The surface covered by this nanobody ran along a helix, around the loop that follows it and onto a strand of its target, a heavy metal transporter from Anaerolineae. The sequence used may represent just one domain of that protein.

Target sequence: MDKKSFQVPNIGCDGCVKTIKNELSALPGVKRVDGEVESKVVTVEWDDPANWDKIVETLREIDYAPAGA

Starting nanobody (VHH): QVQLVESGGGLVQPGGSLRLSCAASGFDFDDYIMNWVRQPPGKGLEWVSAIRARGGRTYYADSVEGRFTIIRDNDKKMVYLQMTSLKTEDTAVYYCARVDPGYNFRYLEYIDPEGQGTQVTVSS

Structure prediction before any mutation:
């Protein structure tokens, strides 16, 4: 089980967080996704076959790339 | 109080079609990923299909892809499963279930059927 918290600068509202939750939680291996609108922090928990590179790729595809990624 | 009421099951011959319905109440339906799961005779639950709260993107188990279609109607708080080309292996009690946003619907531990289900029997 891996877990990472990171900022997503493009988060602006609850709808943004719901989109991120829906897209990431659909990935094989991703277990849970949480997000906070105010801090713009997203937390993802995952196991194989998910990995950080796939999570970042998915976030970039939906225009919610992590800060410093 | 959360309620999910499944209906529309029945006895059908192989190759036949059925449409299952799920009436939802007691929660903010528009915010949840809705799922169909099934329990074949003498077996545990299997995941069948999911539909997202937003955008309406659908997901299917490999065994039903191309034959089943999940549909939601947020105005009526309904989920449907349109089943075609039914096989004897599809015989099961079918349940609709909700999954919180951010939980992966592929993990049955996050899915807890709350209704009685509806029986689908595919037999010649």
């Amino acid at each position: 089980m891996d877990k990472k918290s990171f900022q997503v600068p493009n988060i602006g509202c609850d709808g943004c967080v719901k989109t991120i939750k829906n897209e990431l939680s659909a990935l094989p291996g991703v277990k849970r996704v949480d997000g906070e609108v105010e801090s713009k922090v997203v937390t993802v928990e995952w196991d194989d076959p998910a990995n950080w590179d796939k999570i970042v790729e998915t976030l970039r595809e939906i225009d919610y790339a992590p800060a410093g990624a | 109080q959360v309620q999910l009421v499944e209906s529309g099951g029945g006895l059908v011959q192989p190759g036949g079609s059925l449409r299952l319905s799920c009436a939802a109440s007691g929660f903010d339906f528009d915010d949840y990923i809705m799922n169909w799961v099934r329990q074949p005779p003498g077996k545990g639950l299997e995941w069948v299909s999911a539909i997202r709260a937003r955008g309406g993107r659908t997901y299917y188990a490999d065994s039903v892809e191309g034959r089943f279609t999940i549909i939601r109607d947020n105005d009526k708080k309904m989920v449907y499963l349109q089943m075609t080309s039914l096989k004897t292996e599809d015989t099961a009690v079918y349940y609709c279930a909700r999954v919180d946003p951010g939980y992966n619907f592929r993990y049955l531990e996050y899915i807890d059927p709350e209704g009685q289900g509806t029986q689908v029997t595919v037999s010649s």

All structures were predicted, and effects on binding were computed from them rather than measured. Residues are numbered sequentially along each chain, not by an antibody scheme.

In the starting model, binder P101 lay against target K21, G102 made a backbone hydrogen bond with target V33, and Y103 rested on target R32. Binder N104 hydrogen-bonded to the target backbone at S25, L27, V30 and K31, while F105, R106 and Y107 covered target A26, P28, G29 and K31. Along the helix, binder D31 and R52 formed salt bridges with target K18 and E23, respectively, and binder R54 sat near the like charge of K18.

Compared with the starting nanobody, the design carrying P101I/D112Y showed a large gain in predicted affinity. Isoleucine lay against target K21 as proline had, and position 112 had no lasting contact before or after. Isoleucine may fit the hydrocarbon stem of the lysine better, but this design could not separate the substitutions. Both were carried forward.

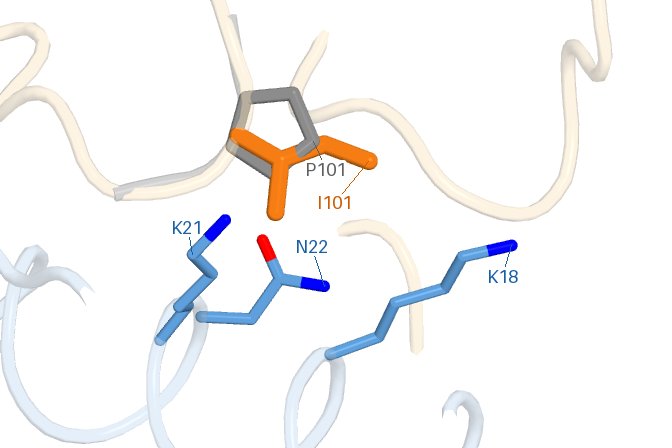
P101I beside target K18, K21 and N22, with the old side chain in gray, the new one in orange and target residues in blue. These views use one predicted model apiece and draw its polar contacts as dashes; the text follows the consensus of the predictions, so the two can differ.

The predicted consequence of Y107T/Y110V was a large loss of binding. In the best design so far, binder Y107 had leaned on target K31 and Y110 had grazed it. With both rings replaced by short, branched side chains, the binder could not be placed reliably, perhaps because the lysine had lost its aromatic cover.

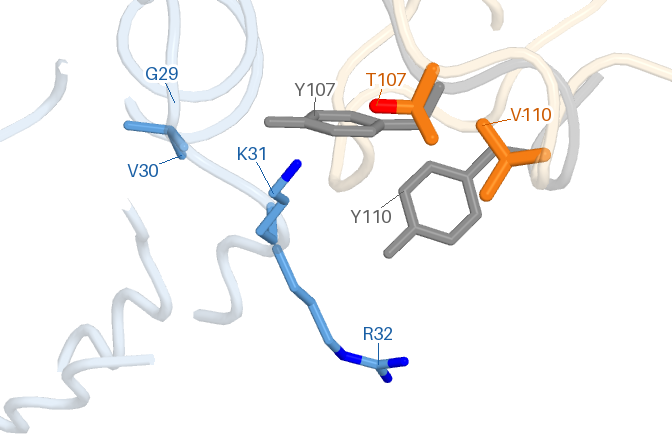
Y107T/Y110V with target G29, V30, K31 and R32.

The binder was next modified by G102S/Y107Q, and its modelled affinity fell sharply. Binder G102 had paired with the backbone of target V33, and Y107 had covered target K31. No dependable complex emerged, so crowding at the strand and loss of the ring both remained possible causes.

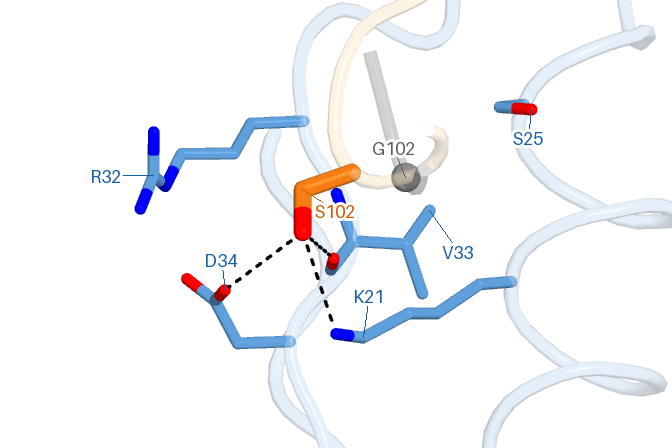
G102S with target K21, S25, R32, V33 and D34.

As a result of the reversion I101P, predicted affinity decreased. Either residue rested against target K21, so the contacts alone did not explain the difference. Because binder Y112 stayed in place, however, this design showed that isoleucine was itself favored over proline, and I101 was kept.

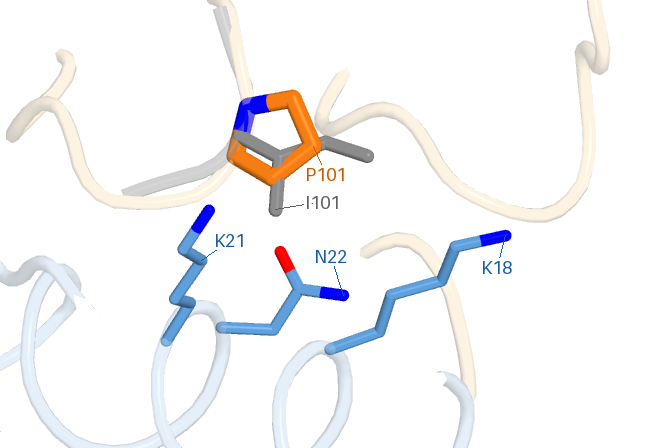
I101P near target K18, K21 and N22.

Against the best design so far, the binder carrying I101D/Y110R lost much of its predicted affinity. Binder I101 had lain along target K21 and Y110 had brushed target K31, whereas the variant had no convincing binding mode. Aspartate might have seemed a natural partner for lysine, but it offers little nonpolar surface, and arginine may have brought a like charge toward K31. Either could have contributed.

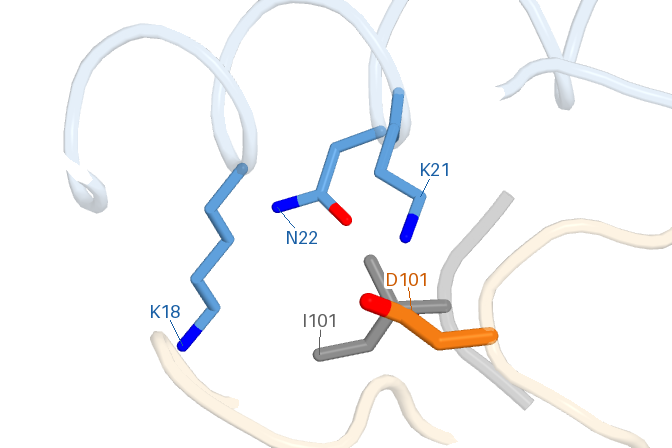
I101D near target K18, K21 and N22.

For D31E/N104Y, the computed effect on complex formation was a heavy loss. Binder D31 had lain against target K18, formed a salt bridge with it and made a backbone hydrogen bond to target N22. Binder N104 had bonded to the backbone around the target loop. The new complex was too uncertain to interpret. Glutamate keeps the charge at a longer reach, and tyrosine cannot reproduce the compact hydrogen bonding of an amide, so both sites may have been disturbed.

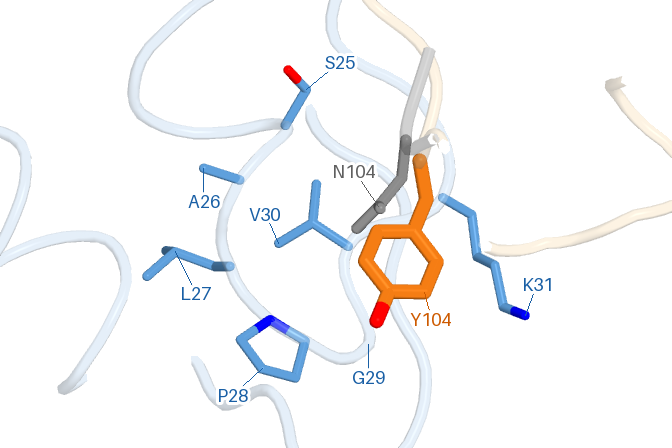
N104Y with the target segment from S25 to K31.

With R52F, the binder's predicted affinity rose substantially. Arginine had formed a salt bridge with target E23, whereas phenylalanine settled against target N22, E23 and A26. Binder R57 took up a salt bridge with E23, so the likely benefit was broader contact with the helix while the acid still had a partner. This became the best design so far, and the designs that followed were built on R52F/P101I/D112Y.

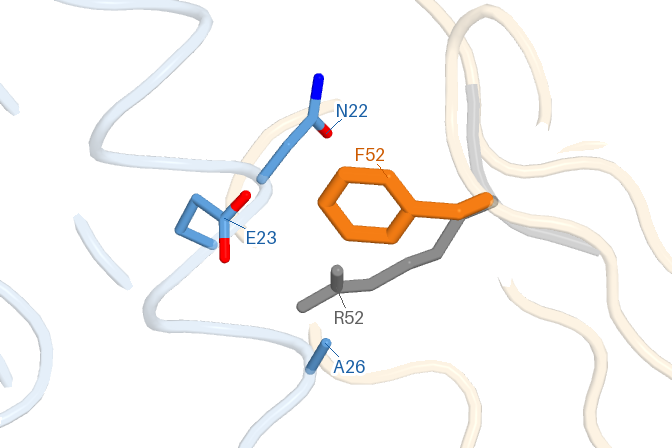
R52F beside target N22, E23 and A26.

Following Y107F/Y110D, expected affinity decreased steeply. Binder Y107 had rested on target K31, with Y110 at the edge of that contact, and the variant found no well-defined position on the target. Keeping a ring at 107 was therefore not enough in this pair, though the missing hydroxyl could not be told apart from the new acid at 110.

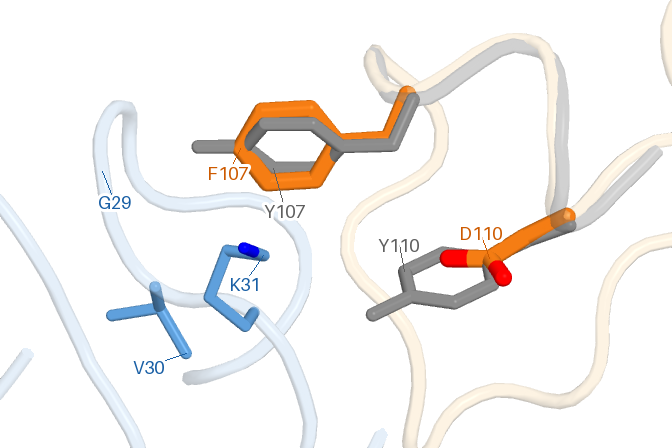
Y107F/Y110D laid onto the earlier design's pose, with target G29, V30 and K31.

Relative to the best design so far, the binder carrying I101Y showed a large loss of predicted affinity. Tyrosine lay against target K18 and K21, just as isoleucine did in this background, but binder D31 no longer nestled against K18. The bulkier ring may have disturbed the way these neighbors shared the lysine.

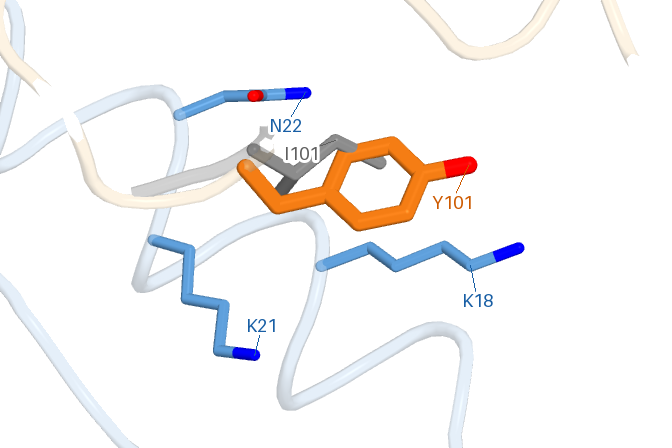
I101Y beside target K18, K21 and N22.

The outcome of D31Y/R106L was a severe drop in computed binding. Binder D31 had engaged target K18 and N22, while R106 had hydrogen-bonded to the backbone of target A26 and lain against P28. No trustworthy arrangement was obtained. Tyrosine lacks the charge for the salt bridge and leucine's side chain cannot donate a hydrogen bond, so either substitution was a plausible cause.

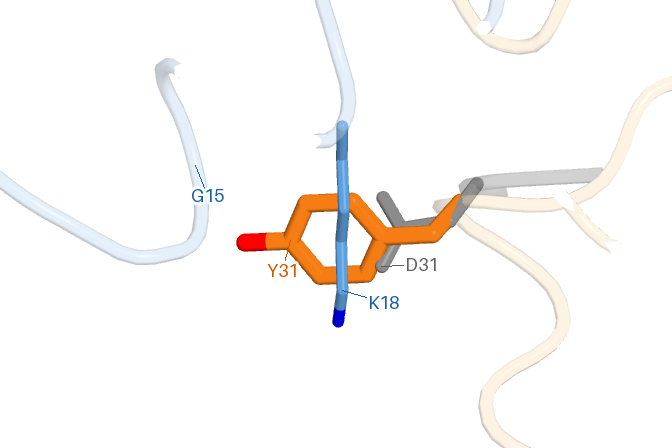
D31Y with target G15 and K18.

When the binder received G102R/Y103R, its modelled affinity fell greatly. The original residues had held the target strand at V33 and R32. The variant docked differently, with binder R102 against target N10 and backbone-bonded to G12, and binder R103 just reaching target C13 and C16. Long, positive side chains probably suited the original site poorly, since target K31 and R32 are also positive.

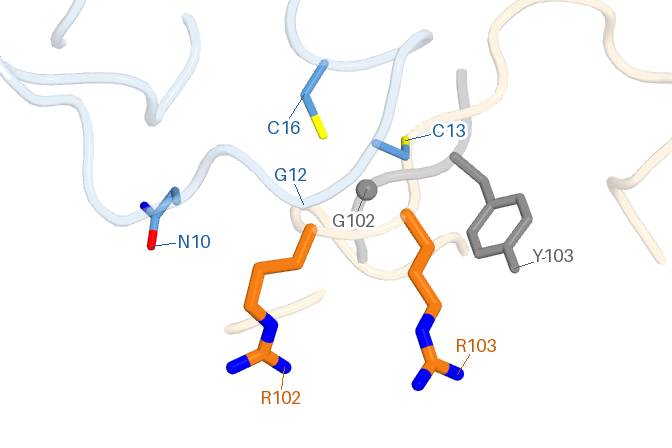
G102R/Y103R with target N10, G12, C13 and C16, the old binder laid onto the new pose.

As a result of G102A/Y110L, predicted affinity decreased sharply. Alanine kept the backbone bond to target V33, while leucine lost the faint contact with target K31. Elsewhere, binder D31 lost its close fit against target K18 and its bond to N22, and binder F52 also left N22. New contacts from binder D28, R54 and R57 to target K18, N22 and A26, respectively, did not compensate. The added methyl group may have nudged the binder, although its effect was not isolated.

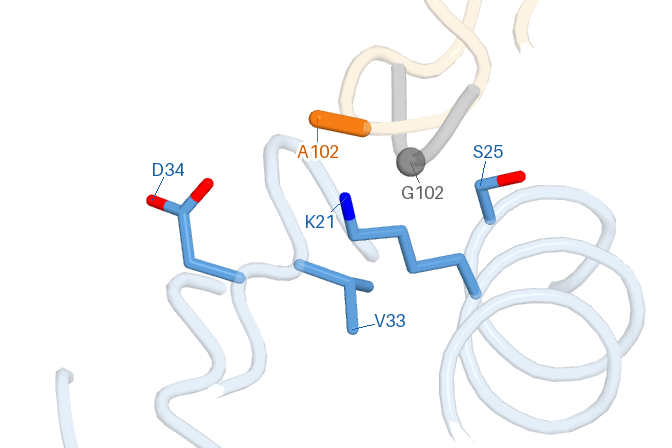
G102A with target K21, S25, V33 and D34.

Compared with the best design so far, the binder carrying N104G was predicted to bind far more weakly. Asparagine had hydrogen-bonded to the backbone of target S25, L27, V30 and K31 and fitted against S25 and K31. With glycine, no reliable complex was found. This single substitution suggested that the amide anchored the binder on the target loop, though extra backbone flexibility may also have mattered.

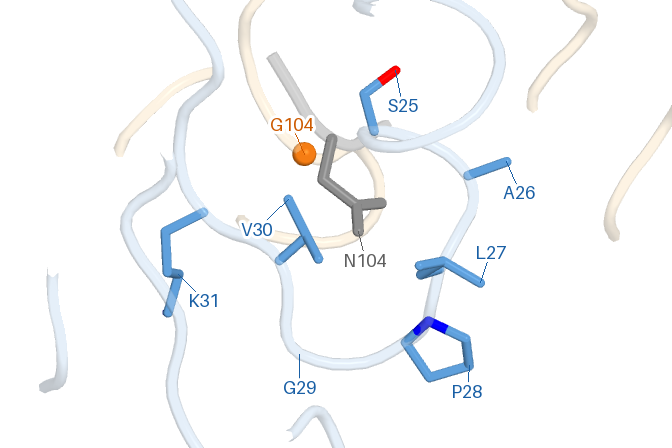
N104G with the target segment from S25 to K31.

The consequence of I101H was a loss of predicted affinity. Histidine kept the contacts with target K18 and K21 and added a hydrogen bond to target N22. That bond apparently did not repay the exchange of an aliphatic side chain for a polar ring, which costs more to remove from water.

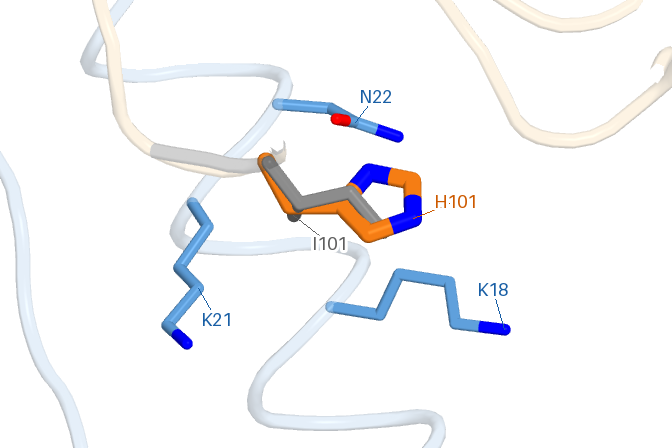
I101H beside target K18, K21 and N22.

The substitutions I101Y/G102Q were then made, and computed affinity fell a long way. The original pair had met target K18, K21 and V33, but the variant's placement was uncertain. Tyrosine at 101 had already been strongly disfavored alone, so this design said little about glutamine at 102.

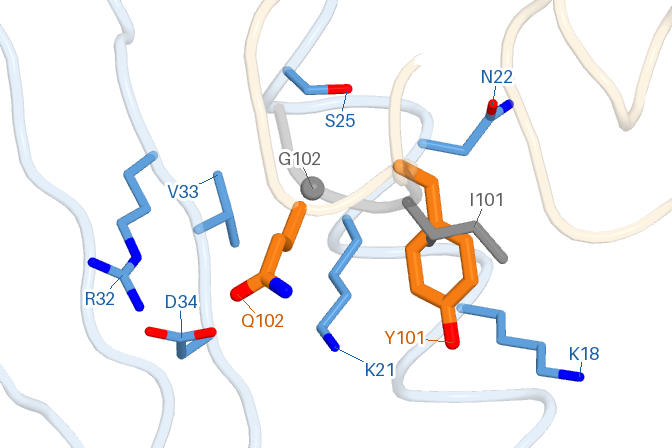
I101Y/G102Q with target K18, K21, N22, S25 and R32 to D34.

With A53Q/Y107D, expected affinity decreased greatly. Binder Q53 hydrogen-bonded to target N22, which alanine had only skimmed, and D107 formed a salt bridge with target K31 in place of the ring contact. Meanwhile, binder D31 lost its hold on target K18 and N22, including the salt bridge. The new polar contacts seem to have been worth less than the interactions given up.

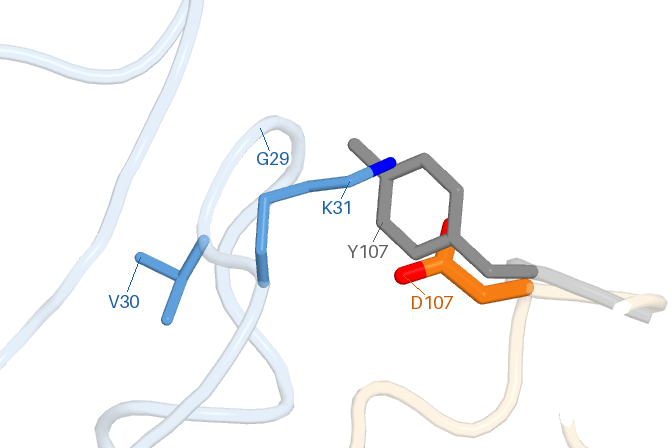
Y107D with target G29, V30 and K31.

Set against the best design so far, the binder carrying D31Y/I101A showed a large predicted loss of affinity. Binder D31 and I101 had both lain against target K18, with I101 also covering K21. The variant could not be docked with confidence, possibly because the helix lysines lost both an acidic partner and nonpolar cover.

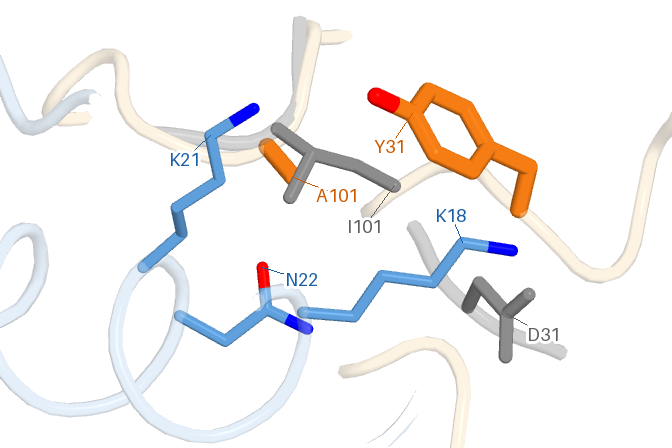
D31Y/I101A near target K18, K21 and N22.

For Y59G, the modelled effect on binding was a large loss. Tyrosine had made only glancing contact with target A26, and glycine made no stable contact. Binder F52, however, came away from target N22 and E23, which suggested that Y59 mattered mostly by supporting the position of that ring.

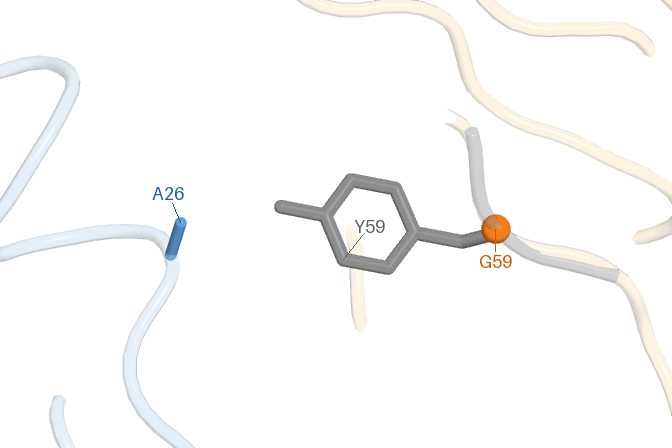
Y59G near target A26.

When the binder was modified by Y59M, its predicted affinity fell. Methionine preserved the light touch on target A26, but binder F52 lost contact with target N22, which binder I33 now met. The loss was milder than with glycine, as would be expected if a flexible nonpolar side chain supplied part of the tyrosine's support.

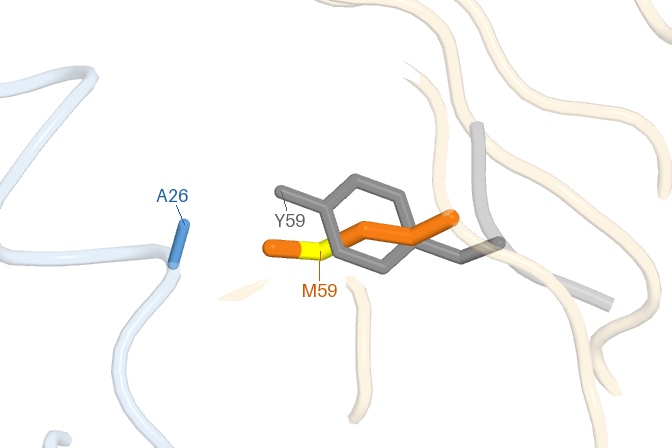
Y59M near target A26.

The best design overall carried R52F/P101I/D112Y. Its interface was modelled with confidence, and it was predicted to bind far better than the starting nanobody.

Final sequence: QVQLVESGGGLVQPGGSLRLSCAASGFDFDDYIMNWVRQPPGKGLEWVSAIFARGGRTYYADSVEGRFTIIRDNDKKMVYLQMTSLKTEDTAVYYCARVDIGYNFRYLEYIYPEGQGTQVTVSS

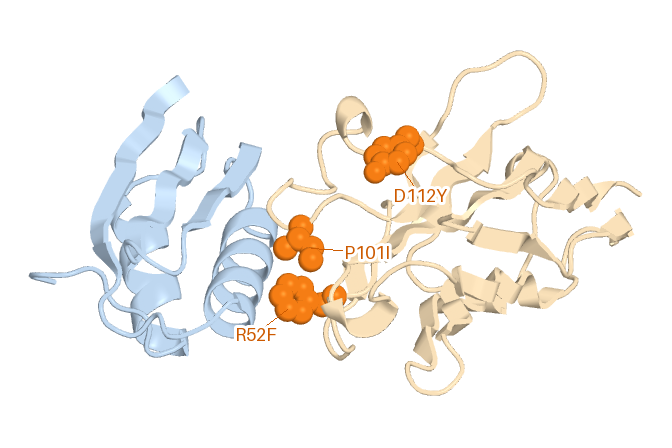
The whole final complex, with the target in pale blue, the binder in pale orange and the side chains of R52F/P101I/D112Y as orange spheres.

Along the target helix, the predictions favored nonpolar contact with charge partners alongside. That meant a medium-sized aliphatic residue, isoleucine, at binder position 101 against target K18 and K21, and phenylalanine at 52 against target N22, E23 and A26, apparently supported by binder Y59. Binder D31 and R57 paired with the charges of target K18 and E23. On the loop and strand, the clearest preference was for asparagine at binder position 104, bonded to the target backbone. The favored design also kept glycine at 102 against target V33, tyrosines at 103 and 107 over target R32 and K31, phenylalanine at 105 on target A26, arginine at 106 by target P28, and tyrosine at 110. Evidence for these and for D31 was weaker, since they were changed only in pairs or, for F105, not at all, and Y112 had no clear role at the interface.

The predictions disfavored proline or aromatic rings at binder position 101, removal of the amide at 104 and smaller side chains at 59. They also went against every pair of substitutions that enlarged G102 or replaced D31, Y107 or Y110. An added hydrogen bond or salt bridge did not by itself improve predicted binding, particularly where established contacts with the helix were lost.